Mutating an antibody Fv against a four helix bundle protein

The target was a four helix bundle protein: MKSLMQDKSYAFAVRIVKLSKYLNENKEFVLSKQLLRSGTAVGALLREAEFAQSTADFISKQSIALKEANETIYWLDLLHDTDYLESKLFESIVADCKELVAMLISSIKKLKNKK

The starting Fv, with its heavy chain (HC) and light chain (LC) each numbered sequentially, was: VH: EVQLVESGGGLVQPGGSLRLSCAASGFTFSAFNMNWVRQAPGKGLEWVGEIRVYSGLITTHYAESVKGRFTISRDDSKNSLYLQMNSLKTEDTAVYYCAREILIDLGYEIRDLGFDPWGQGTTVTVSS VL: DIVMTQTPLSLSVTPGQPASISCKSSQSIVTLGGRSRLNWVLQKPGQSPQRLIYEASNRASGVPDRFSGSGSGTDFTLKISRVEAEDVGVYYCMQKYDLETFGQGTKLEIK

Co-folded model of the target and the binder:
């Protein structure tokens, strides 16, 4: 699960970089920066978690990644509601992000329940 | 080759229920969004609803005229699409078509190539 | 809902002559990247609908080059440069920007 979650969060980050470039090409420079920061942070935090100092630190890194994924959904919602993302693209990208949210929730729950 | 075949149409009284099926063949059904479109006698085409697939997540959307009464589902193991119709009204009388949506996802942009193929249709008559 | 309005609703054409069908949407159906979410669909007598044009101007596979689509924003046109007997049927525009909505249809007949 940890390896799969790292792979999916990196694929998502690549998609977010491409979307940010597309938004820039179409004169959206402000919300795209927010999306880029939060969307790529998910995978970055999961890479940092590999060298966590404790289980508590590991859970903390995943919890921050979860917050970044949720913030990314907020930016996607806002871009969609302001007509920068048409519905089919929005639903596809937000589905990728929601998958990461579900994986992170499950992982954190498991880690907190360990003896 | 690529085929969609609807079935399950028939005569039903107002307030009744009916379940339509759409059997798919010749393509990887699980990879495609699917739609229902209907055509009342002597009338034009009316979109009924869709079922969309994203990385194992499924969403549905419905025309306002059928929302709350109709439910779209799919069984990928049987290559089948379904339309459950409840609380039927006489204005639901129509030929019902299933259609495959063709999208190309570029990651940052979606190309929408429309509906291809369409099934042959199945007739639903809602009458006392 | 996005309303799609076709004109004319009926069209009678002498073989070999051109035909033109207009489709107007109640709001823009163009994506940020400039792609028009507009399809043209043909239903020949006694047949299921078939795809004709996608993204306003792209012919589907097997569609003759006498069919062309144009337009952007809210105004779209389907043209047939030389109508043939096999072109008889009902032509629908359909938006795919926010869910799907069909126009009323345009019945094409041969004089």
């Amino acid at each position: 699960m940890k390896s799969l979650m790292q792979d999916k969060s990196y694929a998502f980050a690549v998609r977010i970089v491409k979307l940010s470039k597309y938004l820039n090409e179409n004169k959206e420079f402000v919300l795209s920066k927010q999306l880029l920061r939060s969307g790529t942070a998910v995978g970055a935090l999961l890479r940092e978690a590999e060298f966590a100092q404790s289980t508590a630190d590991f859970i903390s890194k995943q919890s921050i990644a979860l917050k970044e994924a949720n913030e990314t959904i907020y930016w996607l919602d806002l871009l969609h509601d302001t007509d920068y993302l048409e519905s089919k693209l929005f639903e596809s990208i937000v589905a990728d992000c929601k998958e990461l949210v579900a994986m992170l929730i499950s992982s954190i729950k498991k880690l907190k329940n360990k003896k | 080759e690529v085929q969609l075949v609807e079935s399950g149409g028939g005569l039903v009284q107002p307030g009744g229920s009916l379940r339509l099926s759409c059997a798919a063949s010749g393509f990887t059904f699980s990879a495609f969004n699917m739609n229902w479109v209907r055509q009342a006698p002597g009338k034009g085409l009316e979109w009924v609803g869709e079922i969309r697939v994203y990385s194992g997540l499924i969403t549905t959307h419905y025309a306002e005229s059928v929302k709350g009464r109709f439910t779209i589902s799919r069984d990928d193991s049987k290559n089948s699409l379904y339309l459950q119709m409840n609380s039927l009204k006489t204005e639901d009388t129509a030929v019902y078509y299933c259609a495959r949506e063709i999208l190309i996802d570029l990651g940052y942009e979606i190309r929408d190539l429309g509906f291809d193929p369409w099934g042959q249709g199945t007739t639903v008559t809602v009458s006392s | 809902d996005i309303v799609m309005t076709q004109t004319p609703l009926s069209l009678s054409v002498t073989p070999g002559q051109p035909a033109s069908i207009s489709c107007k949407s109640s709001q823009s159906i163009v994506t940020l990247g400039g792609r028009s979410r507009l399809n043209w669909v043909l239903q020949k007598p006694g047949q299921s609908p078939q795809r004709l044009i996608y993204e306003a101007s792209n012919r589907a596979s097997g569609v003759p080059d006498r069919f062309s689509g144009s337009g952007s924003g809210t105004d779209f046109t389907l043209k047939i440069s030389r109508v043939e007997a096999e072109d008889v049927g009902v032509y629908y525009c359909m938006q795919k920007y926010d869910l799907e909505t069909f126009g009323q249809g345009t019945k094409l007949e041969i004089k």

All structures and binding effects described here were computed, and none was measured in an experiment.

Candidate 1. HC serine 55 to glycine, together with HC tyrosine 108 to phenylalanine, came out behind the starting design in the prediction. In CDR-H2, Ser55 had hydrogen bonded to target Asp96, whereas glycine made no lasting contact. In CDR-H3, Phe108 lay against target Lys18 and Tyr22 just as the tyrosine had. The contacts made position 55 the likelier cause, though this pairing could not prove it. The starting design remained the current lead.

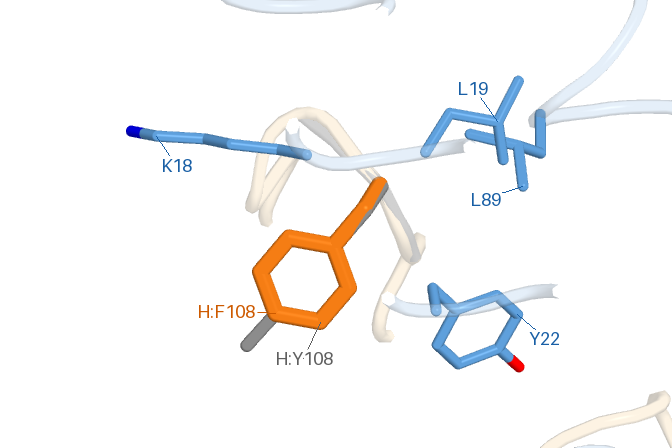
HC tyrosine 108 to phenylalanine, with the old side chain in gray, the new one in orange, and target Lys18, Leu19, Tyr22 and Leu89 in blue. The close-ups each come from a single predicted structure, whose polar contacts are dashed; the text counts only contacts that most of the models share.

Candidate 2. The combination of HC glycine 107 to aspartate, LC lysine 96 to tyrosine and LC glutamate 100 to lysine was predicted to be strongly deleterious and was dropped. Beforehand, the HC Gly107 backbone had hydrogen bonded to target Arg15, while target Lys88 had formed a salt bridge with LC Glu100 and sat near LC Lys96. The mutant could not be placed reliably on the target, so its contacts were unknown. Restricting a flexible glycine or reversing a charge beside Lys88 might each have hurt.

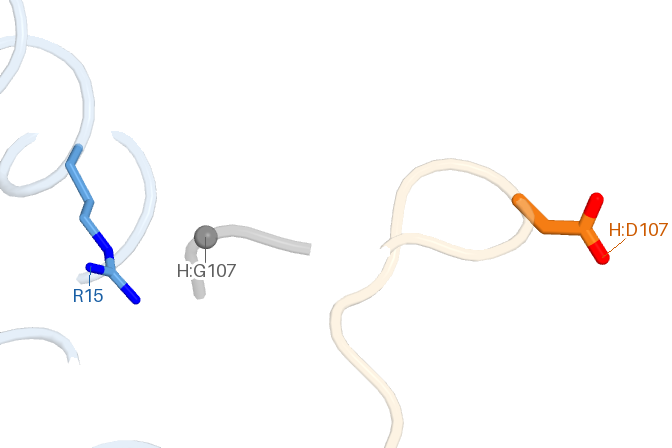
HC glycine 107 to aspartate near target Arg15, with the variant overlaid on the earlier design's pose.

Candidate 3. With LC asparagine 58 to threonine and LC glutamate 100 to tyrosine, the design came out ahead in the prediction. Position 58, in CDR-L2, had no stable contact before or after. In CDR-L3, Tyr100 replaced the salt bridge to target Lys88 with a hydrogen bond. Its surroundings shifted too: HC Arg52 gained a hydrogen bond to target Ser87 and leaned on Lys88, and HC Thr59 hydrogen bonded to target Glu91, while the losses included the bond from HC Ser55 to target Asp96. Lys88 already had acidic partners in HC Glu101 and Asp112, which may have made the LC glutamate dispensable. Both mutations were carried forward in the current lead.

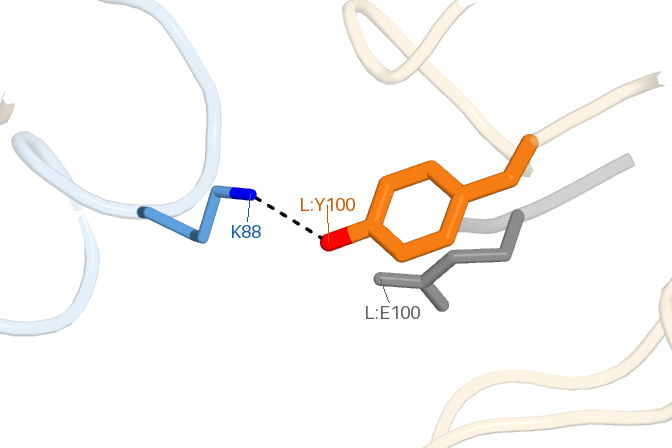
LC glutamate 100 to tyrosine beside target Lys88.

Candidate 4. On its own, HC threonine 59 to isoleucine was predicted to be beneficial. This CDR-H2 threonine had both touched target Glu91 and hydrogen bonded to it, and isoleucine kept only the packing. Glu91 still had polar partners in HC Arg52, Tyr54 and His61, so a larger nonpolar group against its carbon stem was plausibly worth more than another hydroxyl. Ile59 joined the current lead.

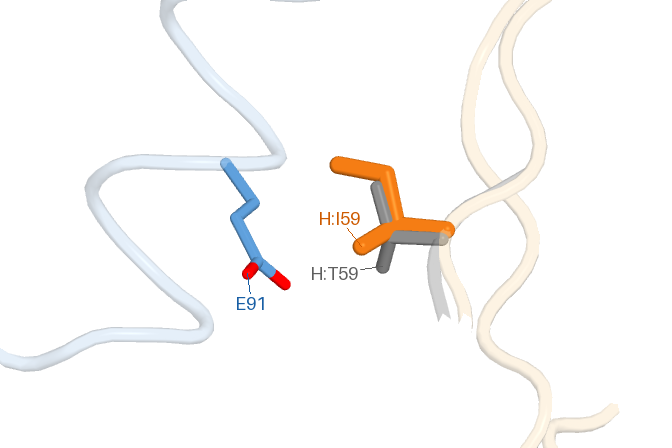
HC threonine 59 to isoleucine next to target Glu91.

Candidate 5. HC tyrosine 108 to phenylalanine, this time alone, was predicted to be neutral. Either ring rested on target Lys18 and Tyr22, suggesting that the hydroxyl added little. That also pointed to the glycine at HC position 55 as the problem in candidate 1, although the background had since changed. The current lead kept its tyrosine.

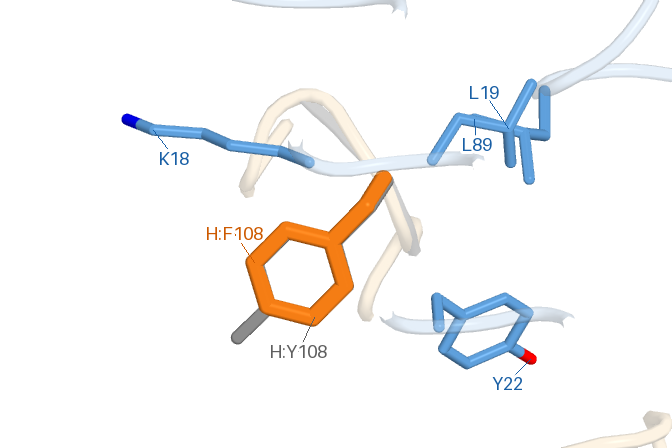
HC tyrosine 108 to phenylalanine among target Lys18, Leu19, Tyr22 and Leu89.

Candidate 6. Changing HC arginine 52 to histidine put the design behind in the prediction. From CDR-H2, the arginine had formed a salt bridge with target Glu91 and a hydrogen bond with target Ser87, despite lying near the positive target Lys88. Histidine hydrogen bonded to Lys88 but gave up those interactions. HC Tyr54 also lost its bond to Glu91, while HC Ser55 regained its bond to target Asp96. Arginine's reach and charge apparently outweighed any repulsion, and it stayed.

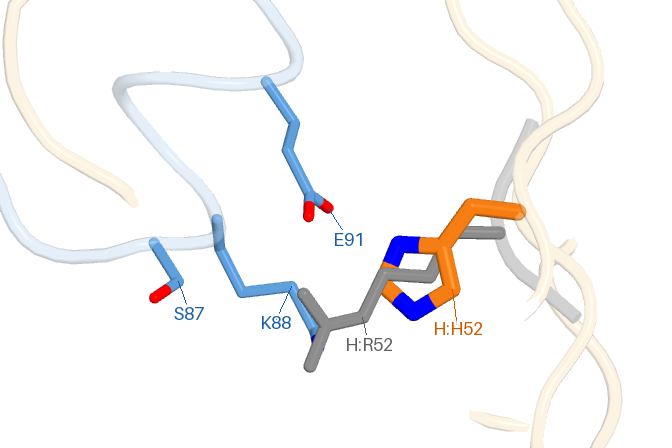
HC arginine 52 to histidine with target Ser87, Lys88 and Glu91.

Candidate 7. A design carrying HC alanine 31 to lysine, HC glutamate 109 to leucine and LC lysine 96 to glycine came out ahead in the prediction. HC position 31, in CDR-H1, made no persistent contact in either form. HC Leu109 met target Tyr22 as the glutamate had, but offered the ring a nonpolar surface. LC Gly96 removed a positive charge from beside target Lys88. Nearby, HC Tyr108 reached target Leu19, the LC Leu32 backbone took over a hydrogen bond to Tyr22 from LC Gly33, and Gly33 bonded to target Asn26 instead. Better packing and reduced repulsion were both reasonable explanations, but no mutation could be credited individually. All three entered the current lead.

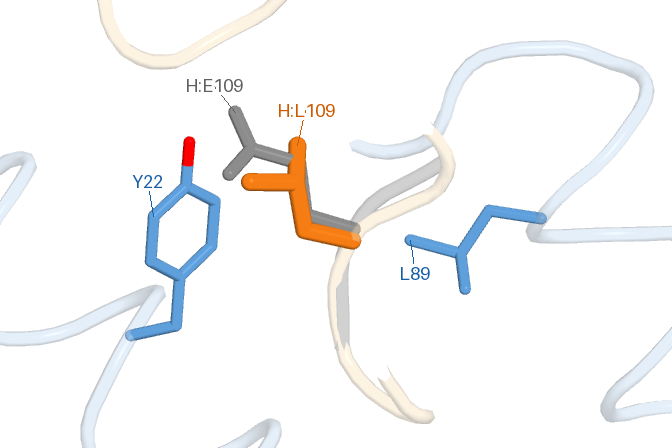
HC glutamate 109 to leucine near target Tyr22 and Leu89.

Candidate 8. Two reversions, HC isoleucine 59 to threonine and HC leucine 109 to glutamate, were together predicted to be deleterious. Thr59 did not maintain the contact with target Glu91, and Glu109 only grazed target Tyr22 and Leu89. HC Tyr108 also slipped off target Leu19. This fitted a preference for nonpolar side chains at both sites, but because Ile59 had already helped alone, it did not establish a separate benefit for Leu109. The current lead was unchanged.

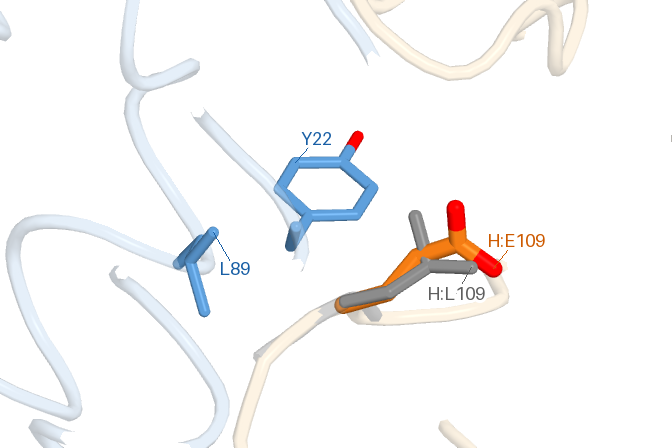
HC leucine 109 to glutamate near target Tyr22 and Leu89.

Candidate 9. Pairing HC tyrosine 54 to glutamate with LC glycine 33 to leucine left the design far behind in the prediction. Tyr54, in CDR-H2, had covered target Glu91, Ser92 and Ala95 along a helix and hydrogen bonded to Glu91. Glutamate touched only Ser92 and brought negative charge toward an acidic surface. In CDR-L1, Leu33 contacted target Tyr22 but lacked the glycine's backbone bond to target Asn26, and HC Tyr108 lost its hold on target Leu19 and Tyr22. Either mutation could have been costly, and neither was kept.

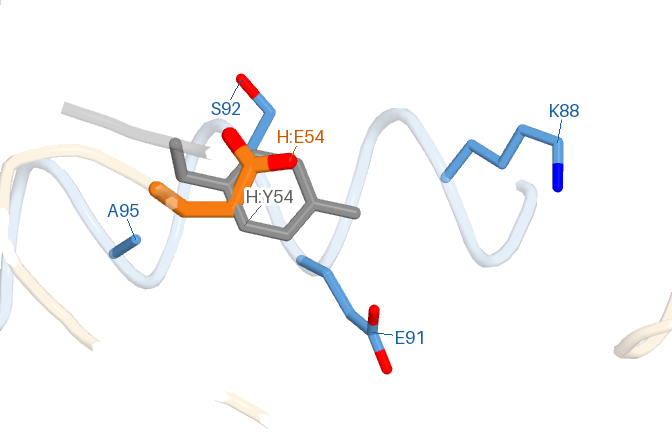
HC tyrosine 54 to glutamate with target Lys88, Glu91, Ser92 and Ala95.

Candidate 10. HC leucine 57 to lysine, HC tyrosine 108 to arginine and LC threonine 31 to glutamine were predicted to be deleterious as a set. HC Leu57 had sat against target Ala95, whereas the lysine ended up near the like charge of target Lys98. HC Arg108 still met target Lys18 and Tyr22 but missed Leu19, and LC Gln31 hardly reached target Glu86, which the threonine had contacted. Each site gave up some packing, a likely cost that a new salt bridge from HC Glu50 to target Lys88 did not offset. The current lead stood.

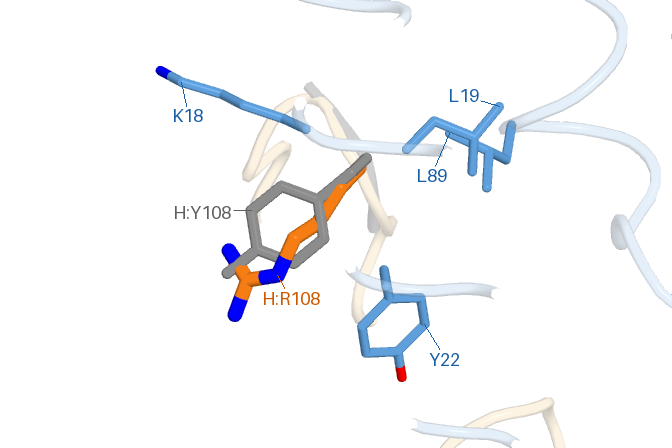
HC tyrosine 108 to arginine among target Lys18, Leu19, Tyr22 and Leu89.

Candidate 11. The prediction placed HC serine 55 to tyrosine plus HC isoleucine 110 to tyrosine far behind the current lead. Ser55 had brushed target Ala95, Asp96 and Glu99, and its replacement found no consistent partner. In CDR-H3, Tyr110 preserved the isoleucine's contacts with target Lys88 and Leu89 and added packing and a hydrogen bond at target Ser92. These contacts did not explain so large a drop, though the bulky rings may have been hard to accommodate. Both were discarded.

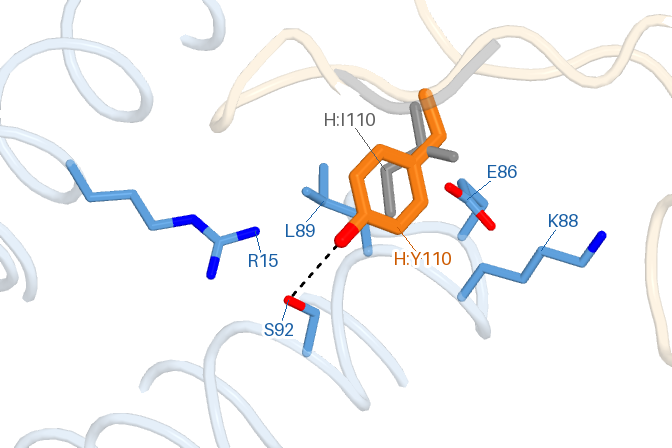
HC isoleucine 110 to tyrosine with target Arg15, Glu86, Lys88, Leu89 and Ser92.

Candidate 12. Combining HC tyrosine 54 to aspartate, HC leucine 103 to aspartate and HC leucine 109 to phenylalanine was predicted to be strongly deleterious. Like the glutamate before it, Asp54 kept only target Ser92, losing Glu91 and Ala95. In CDR-H3, Asp103 traded nonpolar contact with target Lys88 for a salt bridge, and Phe109 remained against target Tyr22. Replacing Tyr54 with an acid was the feature shared with candidate 9 and a plausible cause, though it was not isolated. Nothing was carried forward.

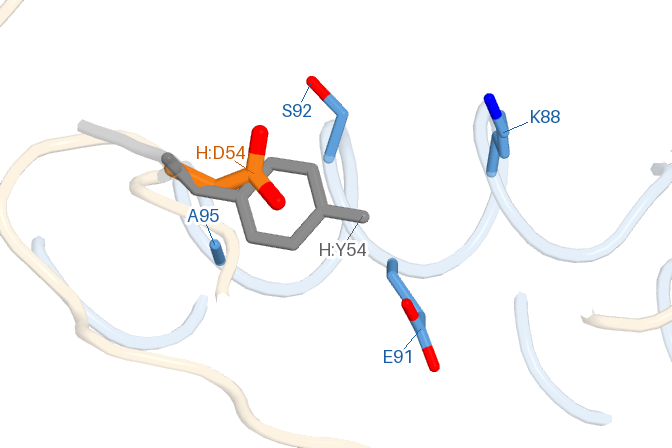
HC tyrosine 54 to aspartate with target Lys88, Glu91, Ser92 and Ala95.

Candidate 13. HC leucine 109 to phenylalanine with LC leucine 32 to alanine came out far behind in the prediction. In CDR-L1, Leu32 had nestled against target Tyr22, Asn26 and Tyr84, with its backbone hydrogen bonded to Tyr22. Alanine retained only the packing against Tyr22, and neighboring LC Gly33 lost its bond to Asn26. HC Phe109 made just glancing contact with target Tyr22 and Leu89. The patch around Tyr22 appeared to have loosened on both chains, and the current lead kept both leucines.

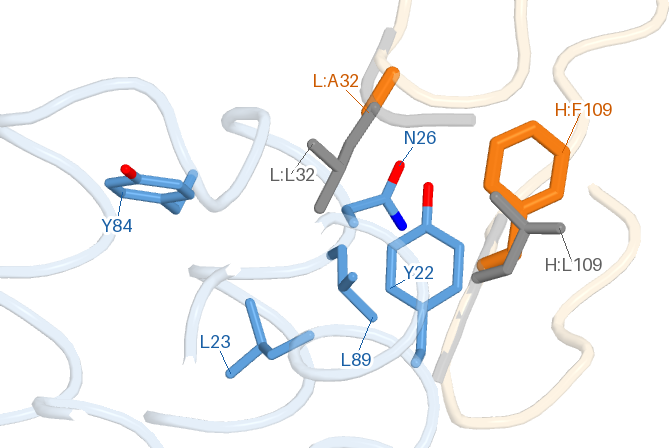
LC leucine 32 to alanine and HC leucine 109 to phenylalanine around target Tyr22, Leu23, Asn26, Tyr84 and Leu89.

Candidate 14. The single mutation LC arginine 37 to histidine was predicted to be deleterious. This CDR-L1 arginine had lain against target Glu86 and formed a salt bridge with it, while the shorter, mostly uncharged histidine made no lasting contact. As at HC position 52, reaching a target glutamate seemed to matter more than avoiding the nearby charge of target Lys88. Arg37 was retained.

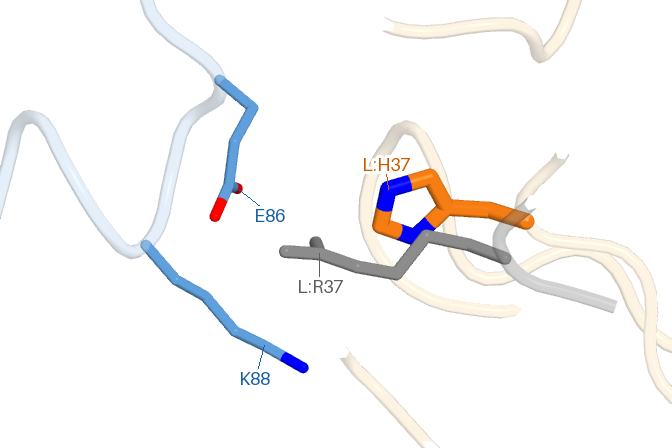
LC arginine 37 to histidine beside target Glu86 and Lys88.

Candidate 15. With HC tyrosine 54 to arginine, HC isoleucine 110 to tyrosine and LC glycine 33 to tyrosine, the design fell far behind in the prediction and was set aside. The original residues had engaged the target helix from Lys88 to Ala95, as well as target Asn26. No dependable bound arrangement emerged for the mutant, so there were no new contacts to interpret. Each position had featured in an earlier large setback, always alongside other mutations.

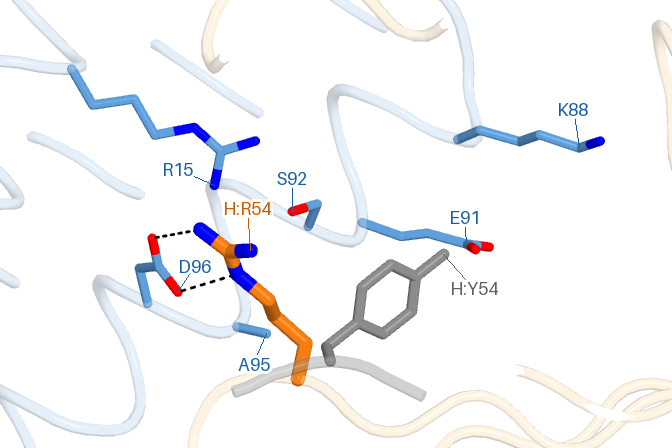
HC tyrosine 54 to arginine with target Arg15, Lys88, Glu91, Ser92, Ala95 and Asp96.

The best design overall was candidate 7, which came out far ahead of the start in the prediction and had a confidently modelled interface. Its new residues were HC Lys31, Ile59 and Leu109, and LC Thr58, Gly96 and Tyr100.

Its sequence was: VH: EVQLVESGGGLVQPGGSLRLSCAASGFTFSKFNMNWVRQAPGKGLEWVGEIRVYSGLIITHYAESVKGRFTISRDDSKNSLYLQMNSLKTEDTAVYYCAREILIDLGYLIRDLGFDPWGQGTTVTVSS VL: DIVMTQTPLSLSVTPGQPASISCKSSQSIVTLGGRSRLNWVLQKPGQSPQRLIYEASTRASGVPDRFSGSGSGTDFTLKISRVEAEDVGVYYCMQGYDLYTFGQGTKLEIK

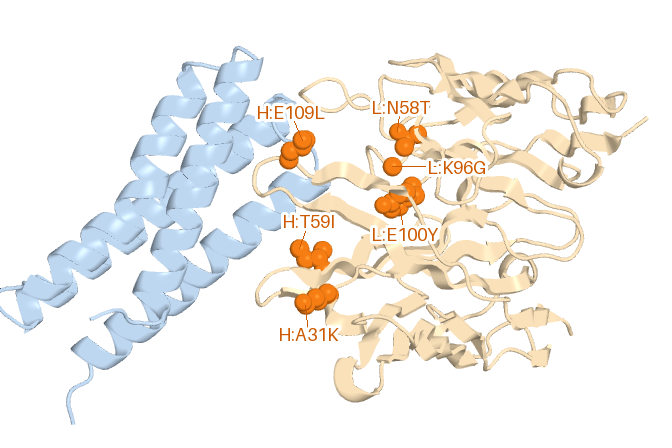
The whole final complex, with the target in pale blue, the binder in pale orange and the side chains that differ from the start as orange spheres.

For this target, the predictions favored long, positive side chains facing its glutamates: HC Arg52 at Glu91 and LC Arg37 at Glu86. They also favored nonpolar HC Ile59 against Glu91. These preferences had the firmest support, since each was tested alone. Target Lys88 was held by acidic HC Glu101 and Asp112, nonpolar HC Leu103 and Ile110, and a hydrogen bond from LC Tyr100, while target Arg15 paired with HC Asp105 and the backbone of HC Gly107.

Around those charges, the predictions favored aromatic and aliphatic packing, mostly on evidence from combined mutations. That meant HC Tyr54 and Leu57 along the target helix near Ala95, and a cluster around target Tyr22 made of tyrosine or phenylalanine at HC 108, leucines at HC 109 and LC 32, and glycine at LC 33. The changes to avoid were histidine in place of either arginine and, less certainly, charged residues at HC 54, 57 or 108, a smaller side chain at LC 32, and extra bulk at HC 55, HC 110 or LC 33.